# Binder design review: an NADPH-dependent FMN reductase-like protein

The target is a bacterial NADPH-dependent FMN reductase-like domain-containing protein: MERTNNQPVYVVAICGSLRKGSSTHAALQIALAAAKEAGAEVELLELGEYELVFQGSVANESDYPPGVFKLREKVKRAQGILLGSPEYHGSFSGVLKSALDLMGFDEFENKVIGLIGVSGGRMGATNALSMLRTVGTALHAWVVPKDASIPNSSQAFDAEGNLRDPELAARVKAVGKQVTEFAALRNST

The starting design is an 89-residue minibinder: SEKNKKLINEILVNLIIAARMIKMALESDEAPKEVDLEYYRSRYKDLGKDFKKAKPEDEDAAKKMKKIRKLLKEVKKKIAKLEEKLAKS

The two are predicted to dock like this:
């Protein structure tokens, strides 16, 4: 297989928490830093900045607010996508699901997806990750085998946003790196 | 045609991704999730059928397909060894 443009891959992270200073945001920044070290152009997408509405809330497709089209454009342009979410009630966040509902095969088919979950409890975000993986395969994306679950999220990060546990930090970074490596295969054609 | 070249390239890229994800899942110290491995294998099988039907329209496409066939043979050998190793454990 031969690379055709030497442009870096574009990897976006979609943060499934609107709360400022969230553990989800901090975890995604760690994964994006690893993606950037692996050669990606990176961007974190803050869903609150897009002023999204629910799927189906408008009479005509063209009536969606501009933020919906801007979000779609960024995700469509990406070769790799990191999905990060807190675990709420045994699942991933409603705000993330609402954003995913506004997108489809045009944005996700054959894209490379990596998953990161956070939980305040000691059991971690295993259920949220499982359900996000189902969404990714339903969208015909390539969800990478490695994912990261961050338990005890209120205590997991230091004041600078780094994970205190070096093995957990390495796992989060590995998700970002793995997404970038697979995404690079798409960029070579 | 440019449209046909793009279609062939998409088949080839996704076939490589599927094969490498199968390999990576089998190499993991963590047991691969059963749903993911079945998904990767299903995509690999379907893409393989599309690849066999693909006809290169020029020498550049034919050379790319030949290189990809070689890569897939190497990955397939590694997958077979990993599956054999797991069957013994």
């Amino acid at each position: 297989m031969e690379r055709t443009n030497n442009q870096p891959v574009y990897v976006v992270a979609i943060c499934g928490s609107l709360r400022k200073g969230s553990s989800t945001h901090a975890a995604l920044q760690i994964a994006l830093a690893a993606a950037k070290e692996a050669g990606a152009e990176v961007e974190l997408l803050e869903l609150g900045e897009y002023e999204l509405v629910f799927q189906g809330s408008v009479a005509n497709e063209s009536d969606y607010p501009p933020g919906v089209f801007k979000l779609r454009e960024k995700v469509k342009r990406a070769q790799g996508i990191l999905l990060g979410s807190p675990e709420y009630h045994g699942s991933f966040s409603g705000v993330l699901k609402s954003a995913l509902d506004l997108m489809g095969f045009d944005e996700f088919e054959n894209k490379v997806i990596g998953l990161i979950g956070v939980s305040g409890g000691r059991m971690g975000a295993t259920n949220a990750l499982s359900m996000l993986r189902t969404v990714g395969t339903a969208l015909h994306a390539w969800v990478v085998p490695k994912d990261a679950s961050i338990p005890n999220s209120s205590q997991a990060f230091d004041a600078e946003g780094n994970l205190r546990d070096p093995e957990l930090a390495a796992r989060v970074k590995a998700v970002g790196k793995q997404v970038t490596e697979f995404a690079a295969l798409r960029n070579s054609t | 045609s440019e449209k046909n070249k793009k279609l062939i390239n998409e088949i080839l890229v996704n076939l490589i991704i599927a094969a490498r994800m199968i390999k990576m899942a089998l190499e993991s110290d963590e047991a691969p999730k059963e749903v993911d491995l079945e998904y990767y294998r299903s995509r690999y099988k379907d893409l393989g059928k599309d690849f066999k039907k693909a006809k290169p329209e020029d020498e550049d496409a034919a050379k790319k397909m030949k290189k990809i066939r070689k890569l897939l043979k190497e990955v397939k050998k590694k997958i077979a060894k990993l599956e054999e190793k797991l069957a013994k454990s």

The site centers on a largely nonpolar target loop, A141 to P145, and on F182 in a nearby helix. Polar target residues border it, including N110, R133, R171 and R186. The binder meets this surface with helix 1, helix 2 and the loop between them. All structures and binding effects described here are computed predictions, not measurements.

## Round 1: E30Y and R43M

Changing the binder's loop with E30Y and helix 2 with R43M is computed to be favorable, and the pair becomes the current lead. Y30 trades a salt bridge with target R171 for contact with P145. M43 stays against target W142 but gives up hydrogen bonds to N110 and the H140 backbone.

Binder M21 and A25 also reach target P145, while binder Y40 loses it. Added nonpolar packing may offset the lost polar bonds, but neither change can be credited alone.

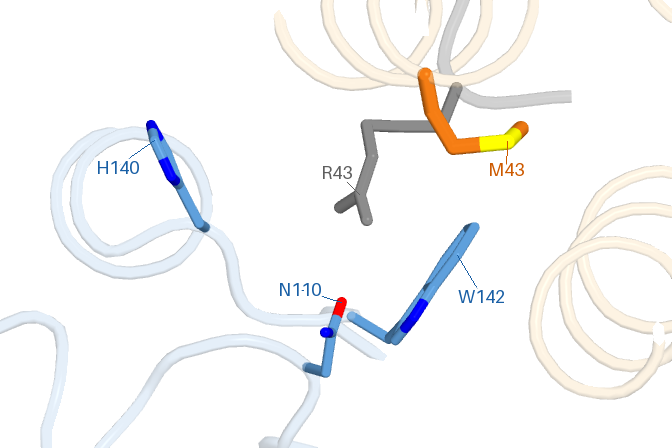
R43M beside target N110, H140 and W142, with the old side chain gray, the new one orange and target residues blue. Dashes in these pictures mark polar contacts in a single prediction; some don't hold up in repeat predictions, and the text doesn't count them.

## Round 2: A25L

A25L, in helix 1, is computed to be neutral and is not kept. Leucine touches target P145 just as alanine does, finding no new partner. Elsewhere, binder M24 loses target Q178, and binder D36 loses its salt bridge with R133.

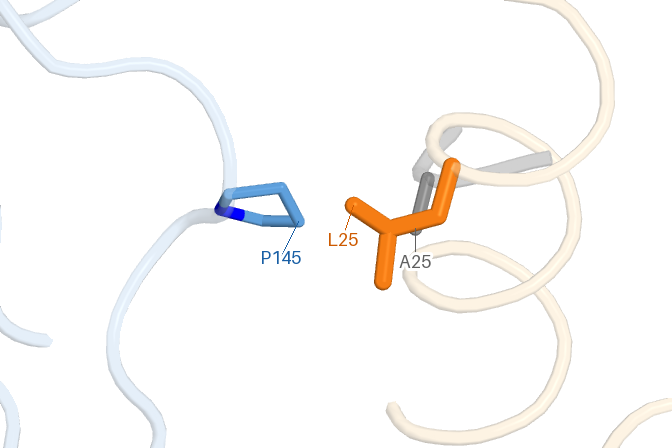
A25L beside target P145.

## Round 3: A18L

Predicted binding is about the same with A18L in helix 1, so the current lead stands. Both side chains rest against target W142, but with leucine present, binder Y40 loses that ring. The larger residue may simply exchange one source of packing for another.

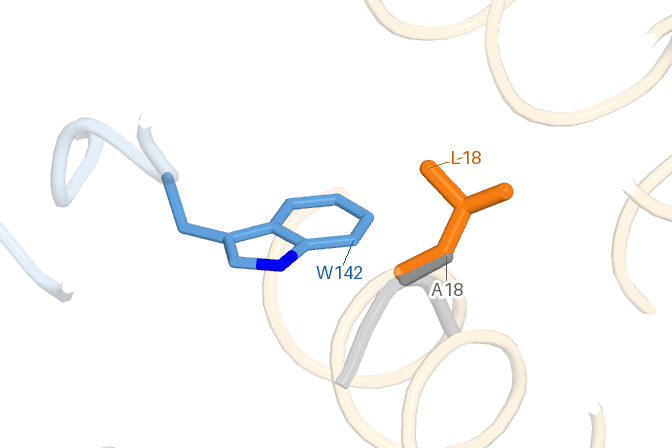
A18L beside target W142.

## Round 4: Y39H

The helix 2 change Y39H makes little computed difference and is set aside. Tyrosine lies across target T137, H140, A141 and W142 and hydrogen-bonds to the H140 backbone. Histidine retains only T137 and W142, suggesting that a smaller ring supplies most of what this position contributes.

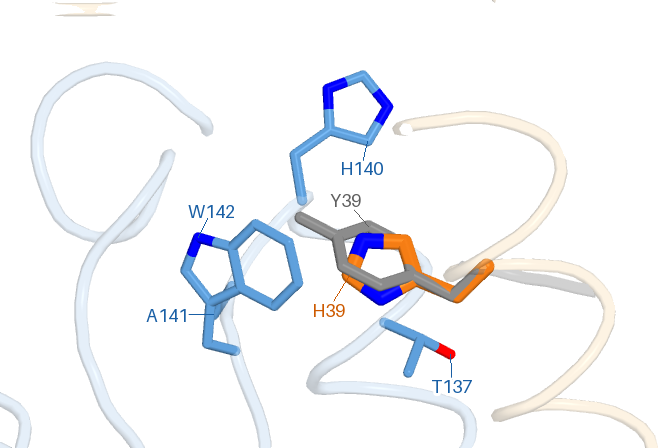
Y39H with target T137, H140, A141 and W142.

## Round 5: Y30F and D36Y

Together, Y30F in the loop and D36Y in helix 2 are computed to be neutral, and neither is carried forward. F30 keeps target P145 and adds R133. Y36 replaces the salt bridge to target R133 with packing against R133 and T134 and hydrogen bonding to S130. Binder Y39, meanwhile, gains target A138 but loses H140 and A141, so gains and losses may cancel.

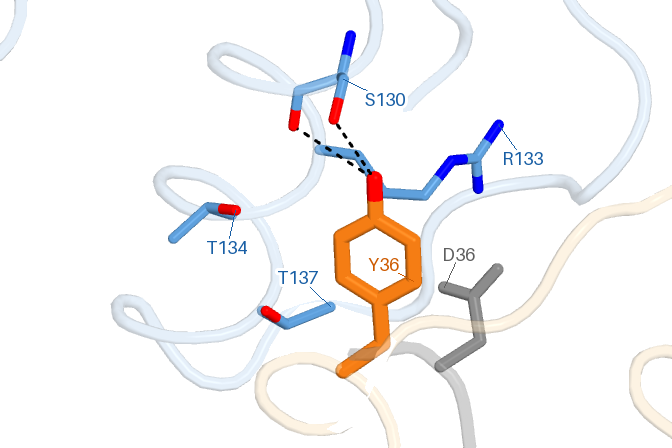
D36Y with target S130, R133, T134 and T137.

## Round 6: A18Y

A18Y is computed to be strongly unfavorable and is dropped. In the current lead, this alanine sits directly against target W142. The variant has no reliable bound arrangement, so its contacts are unknown. A rigid ring plausibly cannot fit a space that accepts alanine or leucine.

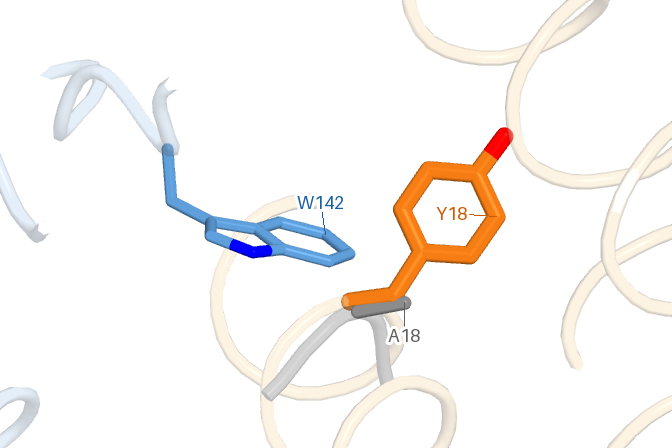
A18Y beside target W142.

## Round 7: M21Y

The computed effect of M21Y, in helix 1, is strongly unfavorable, and methionine stays. M21 spans target W142, V143, V144, P145 and F182. Tyrosine keeps all but W142, and binder A25 loses target P145. The penalty may come from forcing a hydroxyl-tipped ring into this nonpolar patch, where the hydroxyl needs both room and a hydrogen-bond partner.

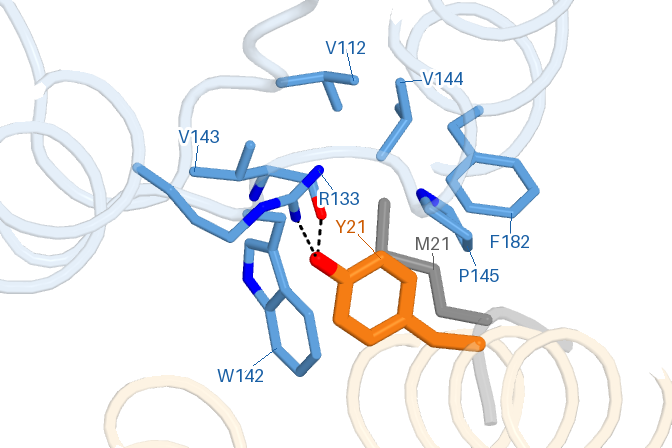
M21Y with target residues including W142, V143, V144, P145 and F182.

## Round 8: A18Y and Y30I

Combining A18Y with Y30I is computed to be strongly unfavorable, leaving the current lead in place. The original residues touch target W142 and P145, respectively, but the variant cannot be placed with confidence. A18Y alone carries a large penalty, so this round says little about isoleucine in the loop.

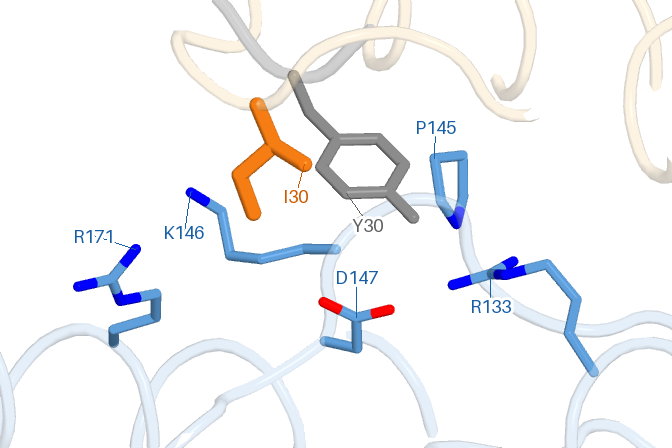
Y30I with target R133, P145, K146, D147 and R171.

## Round 9: M21R

For M21R, the prediction is strongly unfavorable, and the change is discarded. No dependable complex emerges. Methionine occupies the nonpolar surface between target W142 and F182, where arginine would probably have to shed water from its charged tip without an acidic partner to compensate.

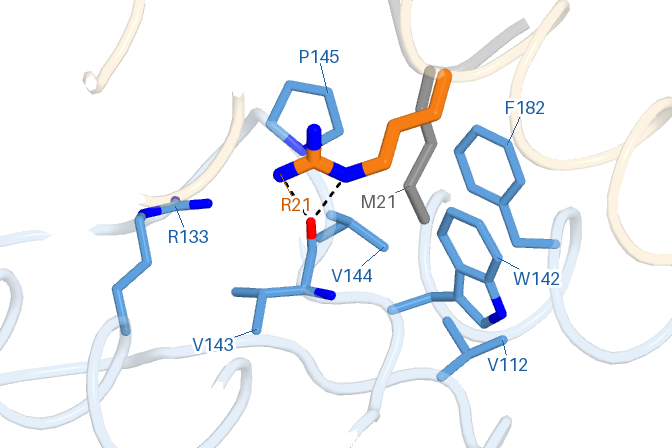
M21R with target residues including R133, W142, V144, P145 and F182.

## Round 10: A18W and M24Y

The helix 1 pair A18W and M24Y is computed to be highly unfavorable and is not adopted. W18 still touches target W142, but binder Y40 loses that contact and binder Y39 loses its hydrogen bond to the target H140 backbone. Y24 keeps target F182 while giving up methionine's contacts with P145 and Q178. Crowding near W142 and poorer coverage of P145 are both plausible causes.

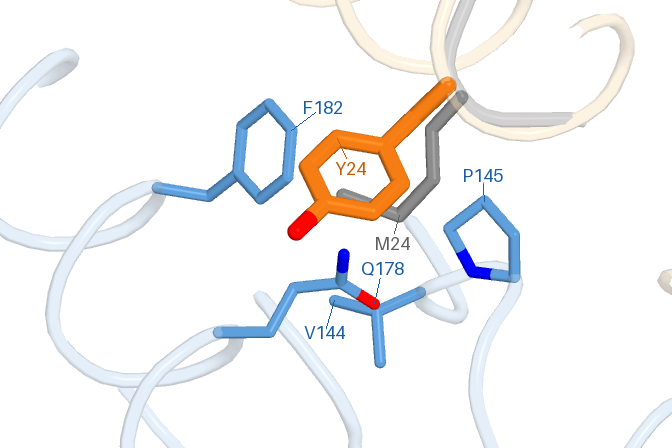
M24Y with target V144, P145, Q178 and F182.

## Round 11: N14V and R20Y

With N14V and R20Y, both in helix 1, the computed result is strongly unfavorable, and the current lead holds. N14 hydrogen-bonds to target W142 and R186, while R20 lies along F182 and L185. The variant yields no trustworthy binding geometry. Valine's side chain cannot make those hydrogen bonds, but its effect cannot be separated from that of R20Y.

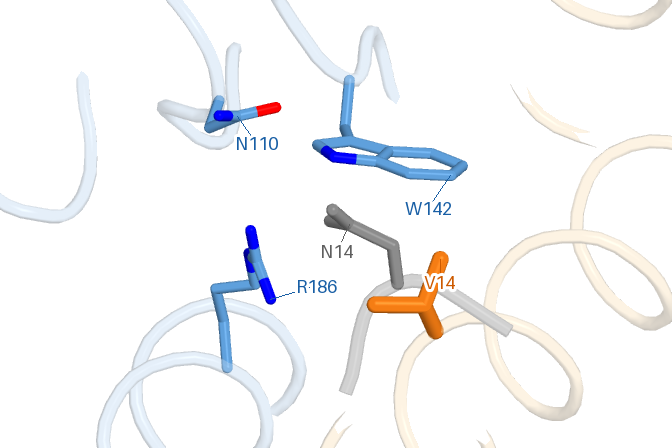
N14V with target N110, W142 and R186.

## Round 12: M21R and A25R

Introducing M21R and A25R together is computed to be very unfavorable, and neither is kept. Both replace nonpolar residues that touch target P145, and the variant's placement is too uncertain to assign contacts. M21R could account for the result by itself, leaving A25R unresolved.

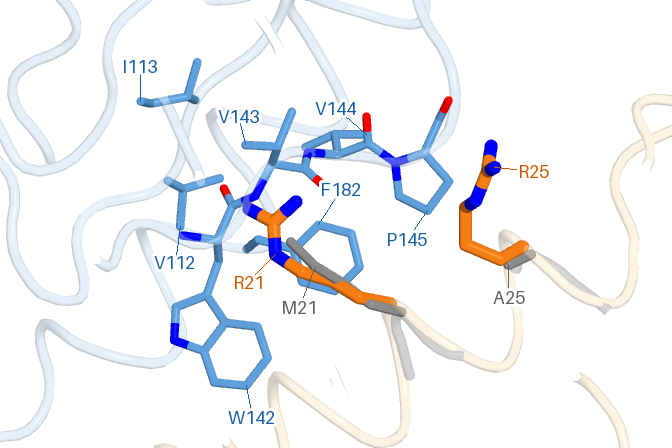
M21R and A25R, laid onto the earlier design's pose, with target residues including W142, V144, P145 and F182.

## Round 13: A25Q

A25Q is computed to be favorable and joins E30Y and R43M in the current lead. Glutamine contacts target P145, as alanine does. Binder M24 loses target Q178, and binder K33 comes close to the like-charged target R133, so the contacts do not explain the gain. Since leucine is neutral here, added size alone seems insufficient.

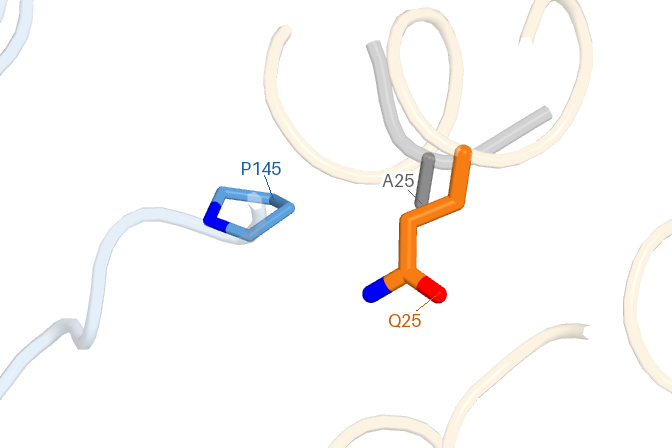
A25Q beside target P145.

## Round 14: Y30E and M43R

Restoring the starting residues with Y30E and M43R is computed to be favorable, and this variant, still carrying Q25, becomes the current lead. Y30 has no stable target contact by this point, whereas E30 forms a salt bridge with R171. R43 keeps methionine's contact with target W142 and adds a hydrogen bond to N110.

These polar bonds may explain the gain, though neither change is isolated. The opposite swap is favored in round 1, with alanine at position 25, so the pair's value may depend on its background.

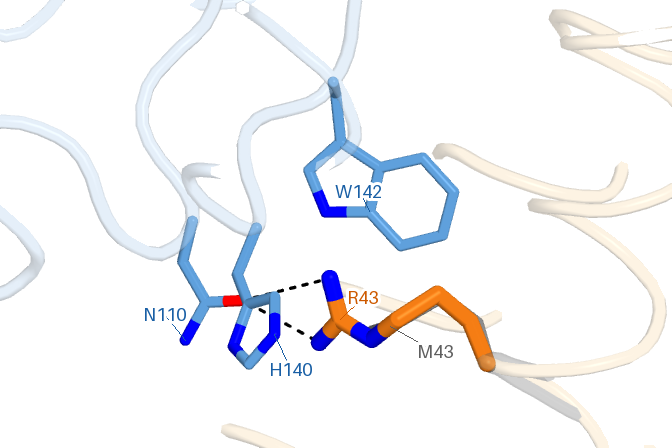
M43R with target N110, H140 and W142.

## Round 15: A18S

A18S leaves predicted binding essentially unchanged, and alanine is retained. Serine preserves the contact with target W142 and adds no hydrogen bond to the target. It is probably small enough to fit without disturbing its neighbors.

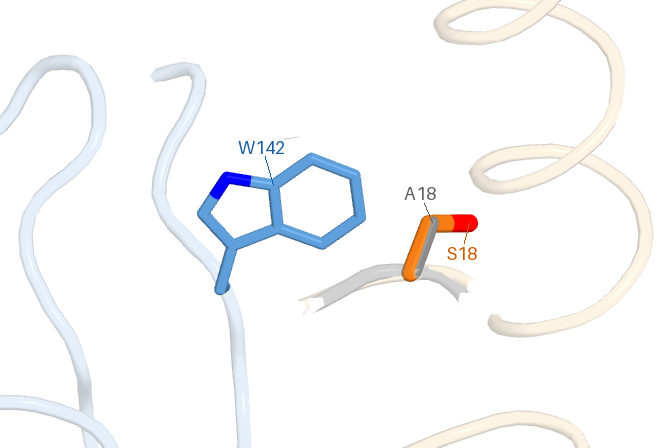
A18S beside target W142.

## Round 16: A18D and M21W

Pairing A18D with M21W is computed to be strongly unfavorable, so both are dropped. D18 remains against target W142, while W21 gains V112 and loses P145. The binder shifts: its loop gains contacts with target P145 and K146, but its E10 loses the R186 salt bridge and its V13 leaves R186 and T189. Tryptophan's bulk, aspartate's charge against an aromatic ring, or both could be responsible.

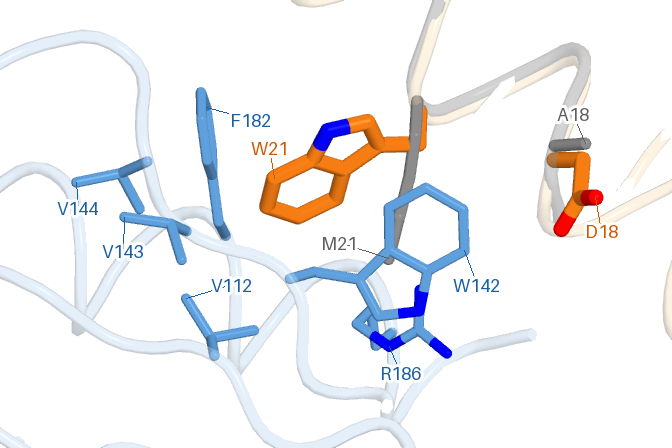
M21W and A18D, with the old binder laid onto the new pose, beside target V112, W142, V143, V144, F182 and R186.

## Round 17: M21F

M21F is computed to be neutral, and the current lead is unchanged. Phenylalanine covers the same target residues as methionine, including W142, although binder I17 loses target F182 and binder R20 loses L185. A ring can therefore fit here, which points to the hydroxyl as tyrosine's likely problem, though the two are tested in different backgrounds.

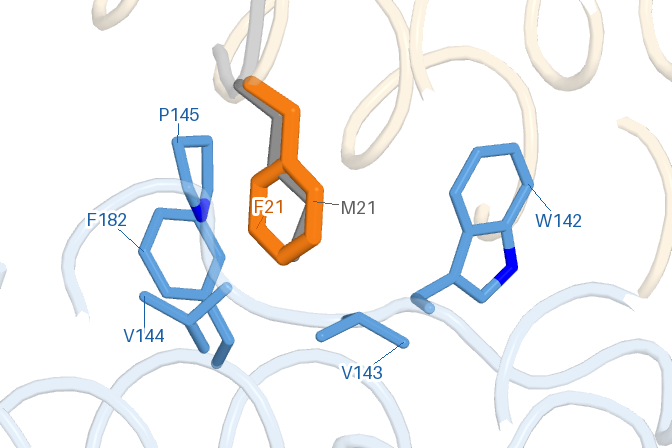
M21F with target W142, V143, V144, P145 and F182.

## The resulting design

The best design overall comes from round 14: SEKNKKLINEILVNLIIAARMIKMQLESDEAPKEVDLEYYRSRYKDLGKDFKKAKPEDEDAAKKMKKIRKLLKEVKKKIAKLEEKLAKS

It is computed to be far more favorable than the start. Because round 14 reverses round 1, A25Q is the only difference between them.

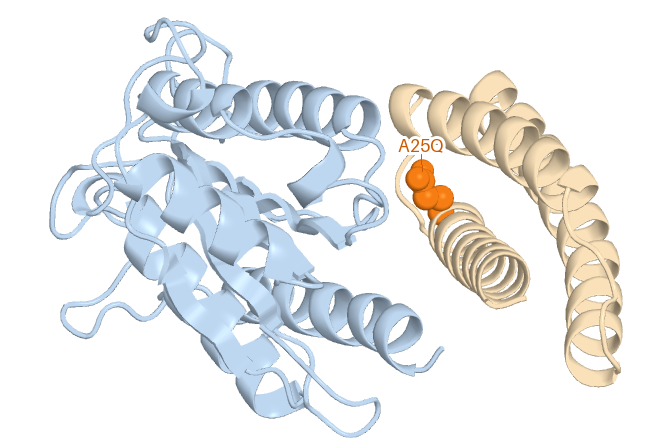
The whole final complex, with the target pale blue, the binder pale orange and the A25Q side chain as orange spheres.

## What this target wants

The predictions favor a binder that covers target W142, P145 and F182 with closely fitting, mostly nonpolar side chains, here I17, A18, M21 and M24, supported by Y39 and Y40. Binder position 21 suits methionine or phenylalanine, and position 18 accepts alanine, serine or leucine. At position 25, glutamine is preferred to alanine, while leucine offers no gain. Position 39 takes tyrosine or histidine.

Around that center, the favored design pairs binder E10 with target R186, E30 with R171 and D36 with R133. Binder N14 hydrogen-bonds to target W142 and R186, and binder R43 to target N110. None of these polar residues is tested alone, so their individual worth is uncertain.

The predictions argue most clearly against tyrosine at position 18 and tyrosine or arginine at position 21. They also disfavor A18W with M24Y, N14V with R20Y, and A18D with M21W, although that evidence applies only to the pairs.